The target was a mannosyl-glycoprotein endo-beta-N-acetylglucosamidase-like domain-containing protein from Chitinophagaceae.

Target sequence: MIQVIKRKLPALLFSLFLSAAVQAQKVVKKFIKKYEHIAVENMQKHNIPASIILGVSIVESAAGESAIAKALRNFFGVKGKNSSSMEKLGYKSAYREFESAEASFEHFCQMLKRKKFYVKLKASPDYKQWLKSMNAASYAEAKEKWVADITRAIDKYELYKYDQPMQASF

Starting antibody Fv, numbered sequentially along each chain: VH: EVQLVQSGAEVKKPGSSVKVSCKASGGTFSKSRISWVRQAPGQGLEWMGGINVITGTTNYAQKFQGRVTITADESTSTAYMELSSLRSEDTAVYYCARRNVITTTPVIWGQGTLVTVSS VL: NFMLTQPHSVSESPGKTVTISCTRSSGSIRRNWVYWYQQRPGSAPTTVIYRNNERPSGVPDRFSGSIDSSSNSASLTISGLKTEDEADYYCQSGDRGSRIAVFGGGTKLTVL

Folding the sequences together gives this model.
Amino acid sequence: MIQVIKRKLPALLFSLFLSAAVQAQKVVKKFIKKYEHIAVENMQKHNIPASIILGVSIVESAAGESAIAKALRNFFGVKGKNSSSMEKLGYKSAYREFESAEASFEHFCQMLKRKKFYVKLKASPDYKQWLKSMNAASYAEAKEKWVADITRAIDKYELYKYDQPMQASF
Amino acid sequence: EVQLVQSGAEVKKPGSSVKVSCKASGGTFSKSRISWVRQAPGQGLEWMGGINVITGTTNYAQKFQGRVTITADESTSTAYMELSSLRSEDTAVYYCARRNVITTTPVIWGQGTLVTVSS
Amino acid sequence: NFMLTQPHSVSESPGKTVTISCTRSSGSIRRNWVYWYQQRPGSAPTTVIYRNNERPSGVPDRFSGSIDSSSNSASLTISGLKTEDEADYYCQSGDRGSRIAVFGGGTKLTVL
Repeated sequence: MIQVIKRKLPALLFSLFLSAAVQAQKVVKKFIKKYEHIAVENMQKHNIPASIILGVSIVESAAGESAIAKALRNFFGVKGKNSSSMEKLGYKSAYREFESAEASFEHFCQMLKRKKFYVKLKASPDYKQWLKSMNAASYAEAKEKWVADITRAIDKYELYKYDQPMQASF
Repeated sequence: EVQLVQSGAEVKKPGSSVKVSCKASGGTFSKSRISWVRQAPGQGLEWMGGINVITGTTNYAQKFQGRVTITADESTSTAYMELSSLRSEDTAVYYCARRNVITTTPVIWGQGTLVTVSS
Repeated sequence: NFMLTQPHSVSESPGKTVTISCTRSSGSIRRNWVYWYQQRPGSAPTTVIYRNNERPSGVPDRFSGSIDSSSNSASLTISGLKTEDEADYYCQSGDRGSRIAVFGGGTKLTVL
């Protein structure tokens, strides 16, 4: 009786974990398909790797599934003024409200362009060096987990392939 | 429908230069990468270089660095490739190729331009 | 710099399947997109595969592309061969760091 329950329970938990992992990947792939063109366009305009733009937005917005992304169209965890968080979220938020996803993506790129490291890194496809420099510039709020999670997303979903147009190959 | 139409065949003497044009129609030239590829008789495709029309940035294969100049004119939707100090081994068909750099679309090829270098 | 190595020629009968390999000499095939071009005699190249495995509009689904990281290679597979598939086929890839593009040597496909 106990032995049968144990054997069924491990199989059930394993099946549930596999289903959740497949669903999480599906959500991220859908997000990439939806926003790949915006990320590449911003890369061309601002000399920031599309892999950084996509990778950071995936982590900061839970691939668009976070309440902040849905309600405030804030894909990058940017703090700032909003007028509608209580109405849309049911609580006062410190996160900035954007009129569109496109505005949120553009704003993130403009923020990076104002950083001292941008002059050194612009047009470079080295996403690891970009993440290292971004983390160093925000050390009071930055965490090693943040860099690791974004690096993992970039590598797992092969986001670095979107950076090829930046490098003027064929 | 993007189409690329190249200038006509040319016969050149060694030591001279050639400038081949590539006119785009039916597409957004301003969002293009234009690349140049040549093919010597009986040989394969050889990348020469290209231009990103959005940024104006060029890059060239090391073999052609210093001899090739690639430009683009947005007002006429035309790209140019100029190859200087021509030699007999530069005899080839020269192709332009276009890709939309925002949407990462498939490459579209021009019809080719035969350049013959002979004395 | 790197090279892309293709078999010089392949042949197969109509209705059969052929695979053309494209092996990268250094750097990872996986980290750069691979493109495939078809060139019929006397004609300009046309794109049959872009971004590793995507088909342009108008290219039949019997054309497919794949990547094998373990052998550091890409493959073009053509099933249901037709006589009109007889052409030269080129793979092409780049290198993010050195801003170059490289073509494979080309493969002549004969449909017997």

Nothing was measured, so all structures and binding effects here are a model's predictions.

## Round 1: heavy V101Y

Heavy V101Y put a large aromatic residue into CDR-H3. The starting design, the first template, had no reliable placement on the target, so the valine's contacts were unknown. The variant was predicted to bind worse and was dropped. It could not be placed reliably either, leaving no contacts to explain the result.

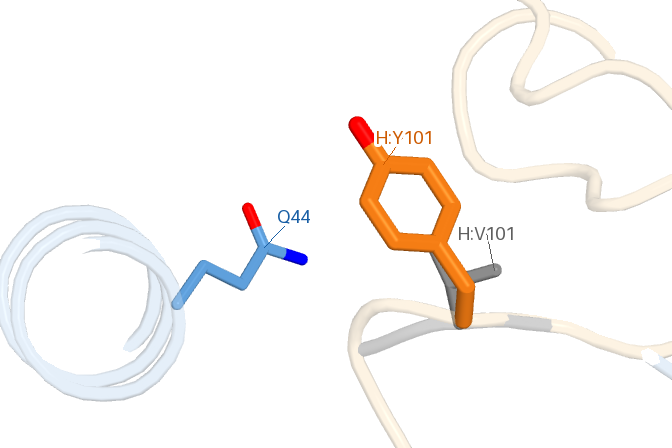
Heavy V101Y with target Q44, the old binder laid onto the new pose (old side chain gray, new one orange, target residues blue). Throughout, dashed lines are the polar contacts of just the one model drawn; only those that persist from model to model count as bonds in the text.

## Round 2: heavy V101I

Heavy V101I lengthened the same unplaced valine by one carbon. Predicted binding was about the same, and the template kept valine. The isoleucine rested against Q44 in a target helix, but that contact apparently added little.

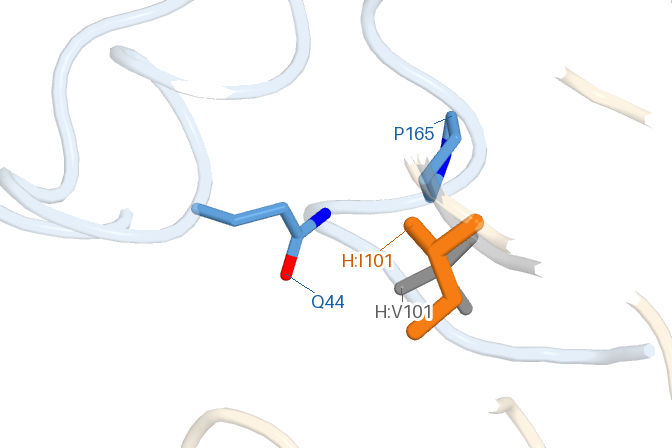
Heavy V101I with target Q44 and P165.

## Round 3: light R96S

Light R96S exchanged a CDR-L3 arginine, its contacts likewise unknown, for a small polar residue. This design was predicted to bind better and became the template. The serine only grazed target Q167, so the benefit probably came from removing the arginine's bulk or charge.

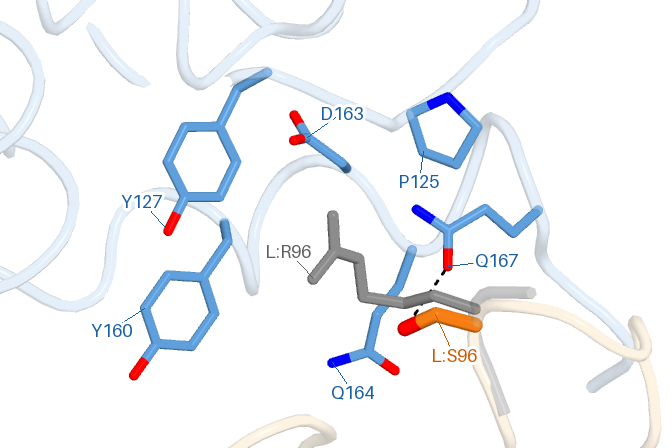
Light R96S with target P125, Y127, Y160, D163, Q164 and Q167.

## Round 4: heavy R33K

Heavy R33K swapped one positive side chain for another in CDR-H1. The arginine had hydrogen-bonded to the backbone of target S169 and packed against S169 and F170, at the target's C-terminus. With lysine, the design was predicted to bind worse, so arginine stayed. The variant had no dependable pose, suggesting that charge alone could not replace the flat guanidinium group and its several hydrogen-bond donors.

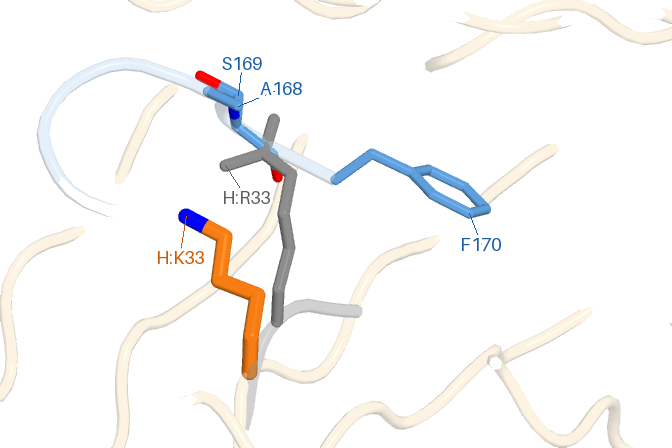
Heavy R33K with target A168, S169 and F170.

## Round 5: light R99G

Light R99G removed a CDR-L3 side chain that had lain against target Q167. The result, predicted to bind better, took over as the template. Glycine made only faint contact with target Q167, A168 and S169. Elsewhere, heavy K31 gained a salt bridge with target E41, and light N32 settled against target Q164. Clearing a long, charged side chain from beside the target's tail may have let both chains seat more closely.

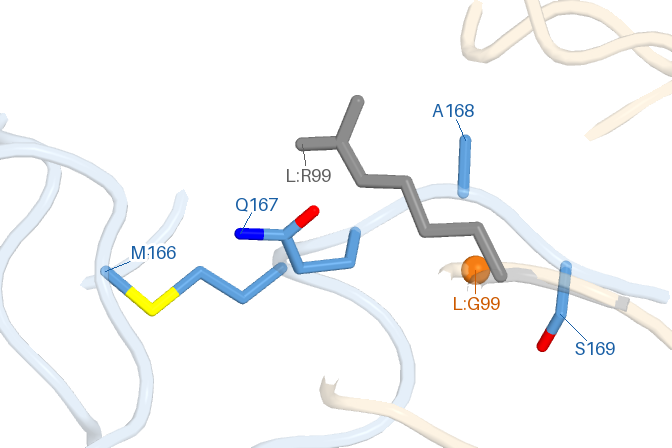
Light R99G with target M166, Q167, A168 and S169.

## Round 6: light W33F

Light W33F shrank a CDR-L1 aromatic residue that had packed against target K161 and Y162. The variant was predicted to bind far worse and was discarded. Phenylalanine touched target K161 and Q164 but no longer Y162. The heavy K31 salt bridge disappeared, as did the contacts of heavy I102 with target Q44 and light N32 with target Q164. The larger indole ring probably helped position the whole Fv.

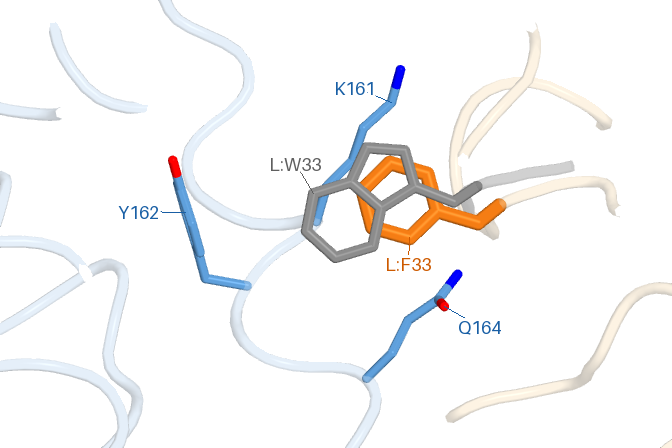
Light W33F with target K161, Y162 and Q164.

## Round 7: heavy R99Y

Heavy R99Y replaced a CDR-H3 arginine that had hydrogen-bonded to the backbone of target F170. The prediction hardly moved, and the template was retained. Tyrosine kept that bond and also packed against F170, while heavy V101 gained contact with target P165. The extra packing brought no evident advantage, but a positive charge seemed dispensable here.

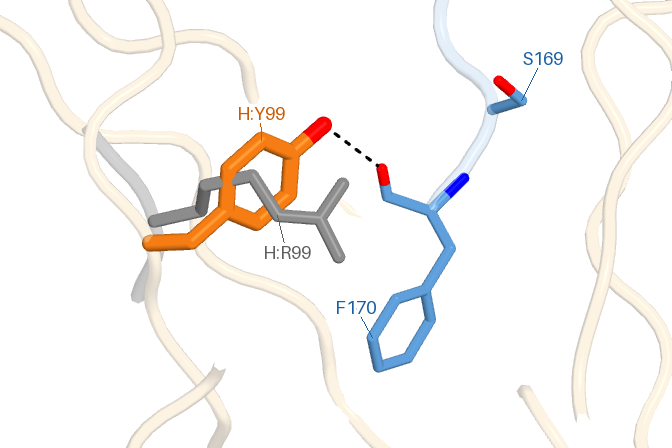
Heavy R99Y with target S169 and F170.

## Round 8: heavy R99K

Heavy R99K put lysine in place of the same arginine, the backbone partner of target F170. This design was predicted to bind about as well as the template and was not adopted. Lysine preserved the hydrogen bond, although heavy V101 lost contact with target Q44. All three residues tried here could donate that bond, which may explain their similar results.

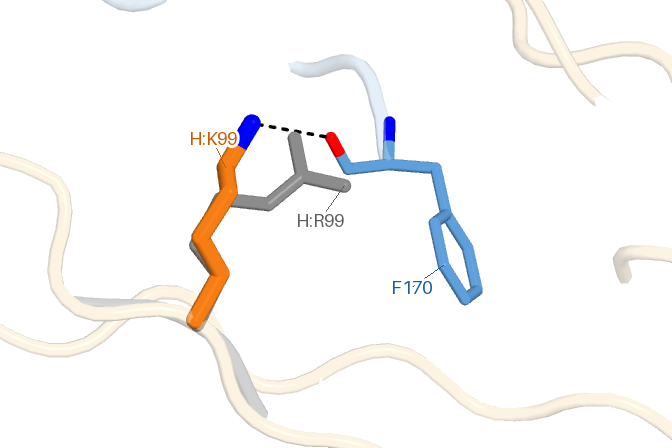
Heavy R99K with target F170.

## Round 9: heavy T55L

Heavy T55L introduced a larger, nonpolar side chain in CDR-H2, where threonine had only brushed target Q44. Predicted binding was far worse, and the edit was rejected. No trustworthy pose remained. So slight a contact did not explain the loss; threonine may instead have supported the shape of its own loop.

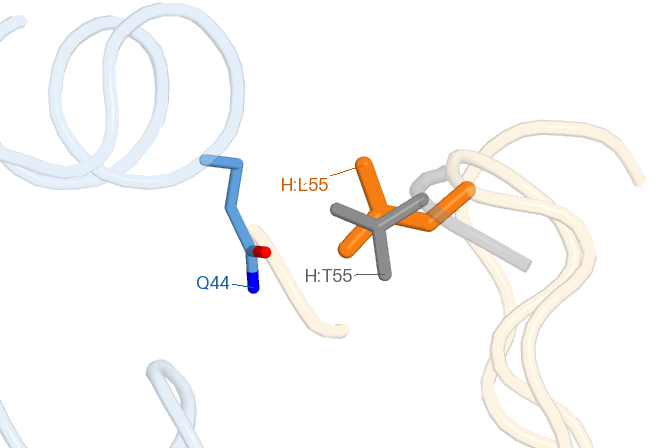
Heavy T55L with target Q44.

## Round 10: heavy T55S

Heavy T55S kept the hydroxyl but removed the methyl group of the threonine skirting target Q44. The serine version was predicted to bind worse, leaving threonine in the template. Serine had no consistent target contact, and the salt bridge between heavy K31 and target E41 was lost. Taken with the leucine result, this suggested that the loop favored a residue both small and beta-branched.

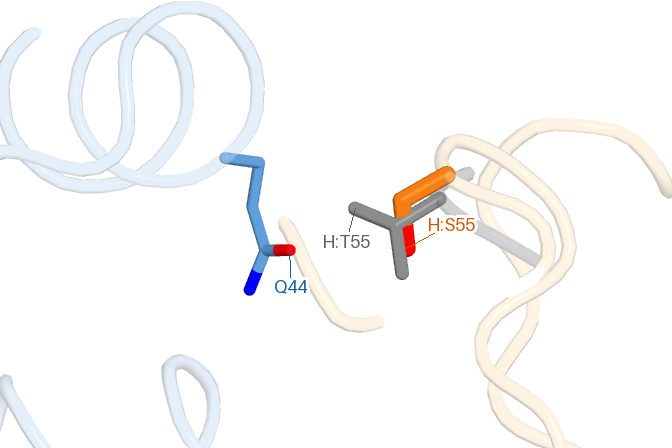
Heavy T55S with target Q44.

## Round 11: heavy T104L

Heavy T104L placed a longer, hydrophobic residue at a CDR-H3 position that had made no lasting contact with the target. The design was predicted to bind better and was carried forward as the template. Leucine reached target V40 and Y162, while heavy T103 lost contact with target H37. Covering nonpolar surface on those two helical residues likely outweighed the loss.

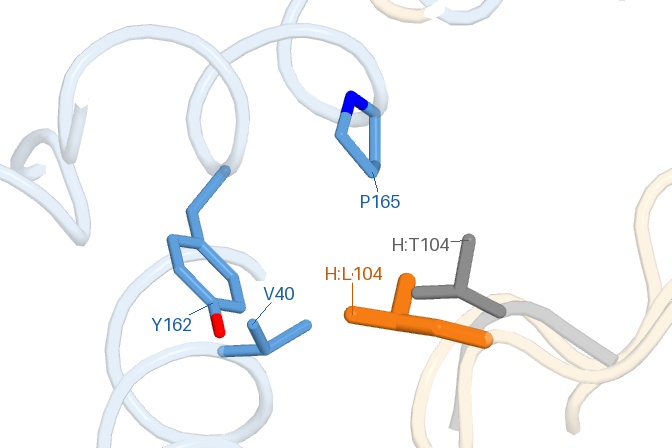
Heavy T104L with target V40, Y162 and P165.

## Round 12: heavy L104H

Heavy L104H substituted a polar ring for the leucine lying on target V40 and Y162. The histidine variant was predicted to bind worse, so leucine remained. Histidine touched target V40 and P165 but not Y162, and light W33 lost contact with target Q164. Heavy T103 regained target H37 and heavy R99 picked up a hydrogen bond to the target F170 backbone, apparently without compensating. The patch seemed to prefer a nonpolar side chain reaching both V40 and Y162.

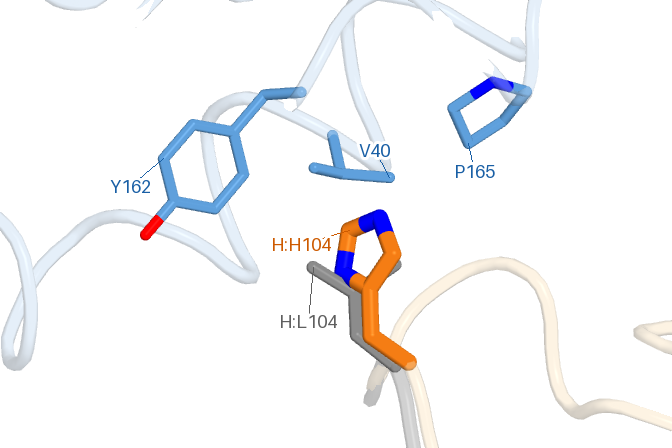
Heavy L104H with target V40, Y162 and P165.

## Round 13: light G97S

Light G97S added a small side chain in CDR-L3, where glycine had lightly touched target P125 and Q167. Predicted binding was essentially unchanged, and glycine was kept. Serine just grazed P125. Heavy N59 gained contact with target A168 and light R30 with target E158, while light W33 lost target Q164. These shifts may have cancelled out.

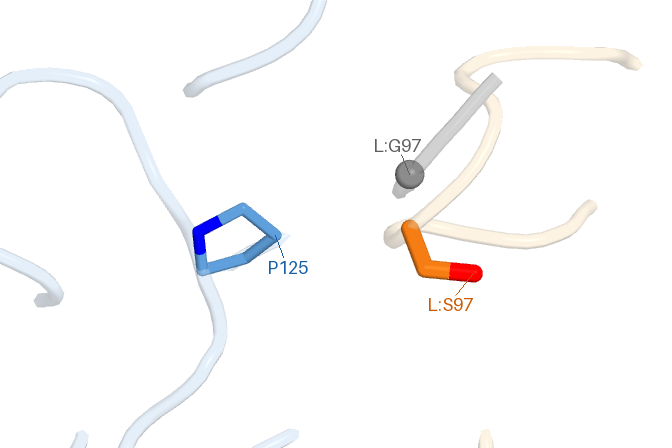
Light G97S with target P125.

## Round 14: light N32M

Light N32M gave CDR-L1 a longer, less polar residue where asparagine had leaned on target Q164. The variant was predicted to bind neither better nor worse, and the template stood. Methionine made the same contact, but the backbone of light W33 lost its hydrogen bond to Q164. Any benefit from the methionine was perhaps offset by that loss.

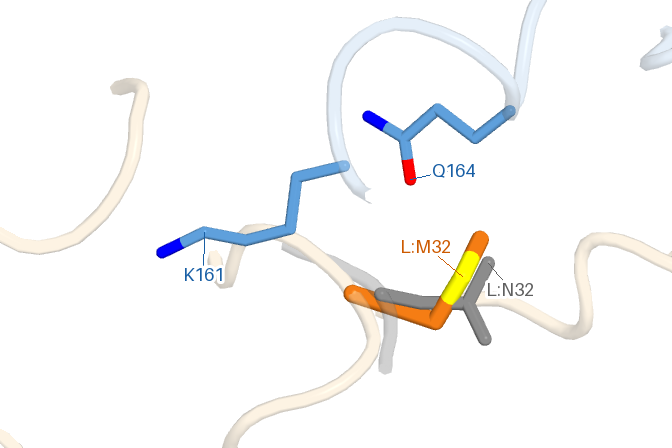
Light N32M with target K161 and Q164.

## Round 15: light N52D

Light N52D added a negative charge to CDR-L2 with little change in shape. The asparagine had made only marginal contact with target K161. Predicted to bind better, this design became the template. Aspartate formed a salt bridge with K161, and the backbone of light R30 gained a hydrogen bond to the same lysine. Those attractions probably outweighed repulsion between the aspartate and nearby target E158.

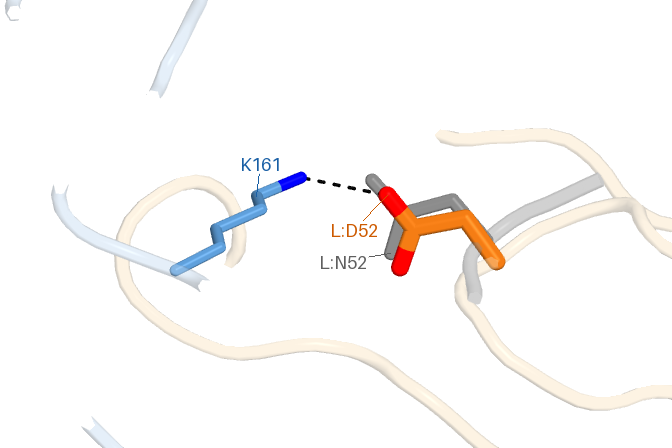
Light N52D with target K161.

## Round 16: heavy V107F

Heavy V107F enlarged a CDR-H3 residue that had packed against target F170. There was no appreciable change in predicted binding, so valine stayed. Phenylalanine also met F170, but heavy A97 lost its contact with that residue. The larger ring seemed merely to redistribute packing in an already well-lined pocket.

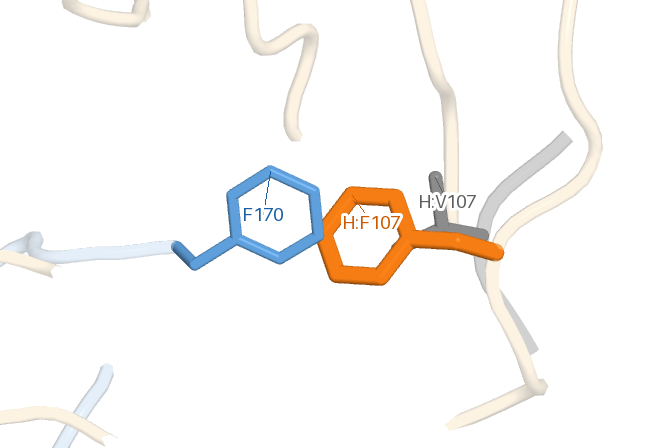
Heavy V107F with target F170.

## The final design

The best design overall was the round 15 template, carrying heavy T104L and light N52D+R96S+R99G. It was predicted to bind far better than the starting design, with a confidently modelled interface.

Final sequence: VH: EVQLVQSGAEVKKPGSSVKVSCKASGGTFSKSRISWVRQAPGQGLEWMGGINVITGTTNYAQKFQGRVTITADESTSTAYMELSSLRSEDTAVYYCARRNVITLTPVIWGQGTLVTVSS VL: NFMLTQPHSVSESPGKTVTISCTRSSGSIRRNWVYWYQQRPGSAPTTVIYRDNERPSGVPDRFSGSIDSSSNSASLTISGLKTEDEADYYCQSGDSGSGIAVFGGGTKLTVL

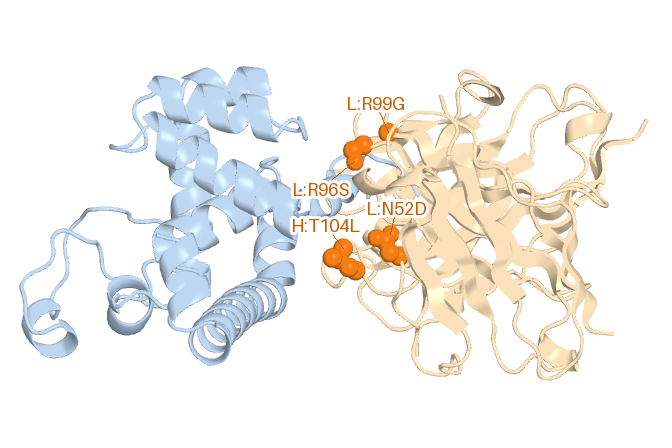
The whole final complex, with the target pale blue, the binder pale orange and the side chains that differ from the start as orange spheres.

## What the predictions favored

The favored design enclosed the target's terminal F170 in a largely hydrophobic pocket between the chains, lined by heavy S35, V37, W47, A97, V107 and W109 and light Y37, Q92, A101 and F103. Hydrogen-bond donors held the tail's backbone. Arginine was preferred at heavy 33, whereas arginine, lysine or tyrosine served at heavy 99. Beside the tail, small residues at light 96 and 99 did better than arginine.

On the target's helices, the predictions favored tryptophan at light 33 against K161 and Y162, and leucine at heavy 104 against V40 and Y162. Heavy I102 covered target V40, E41 and Q44, and heavy N52 hydrogen-bonded to Q44. Salt bridges joined light D52 to target K161, light R30 to target E158 and light R51 to target E36, though only the first was tested by an edit.

The predictions argued against a smaller ring at light 33, lysine at heavy 33, polar residues at heavy 104 and long, positive side chains at light 96 and 99. They also favored keeping threonine at heavy 55, despite its slight contact with the target.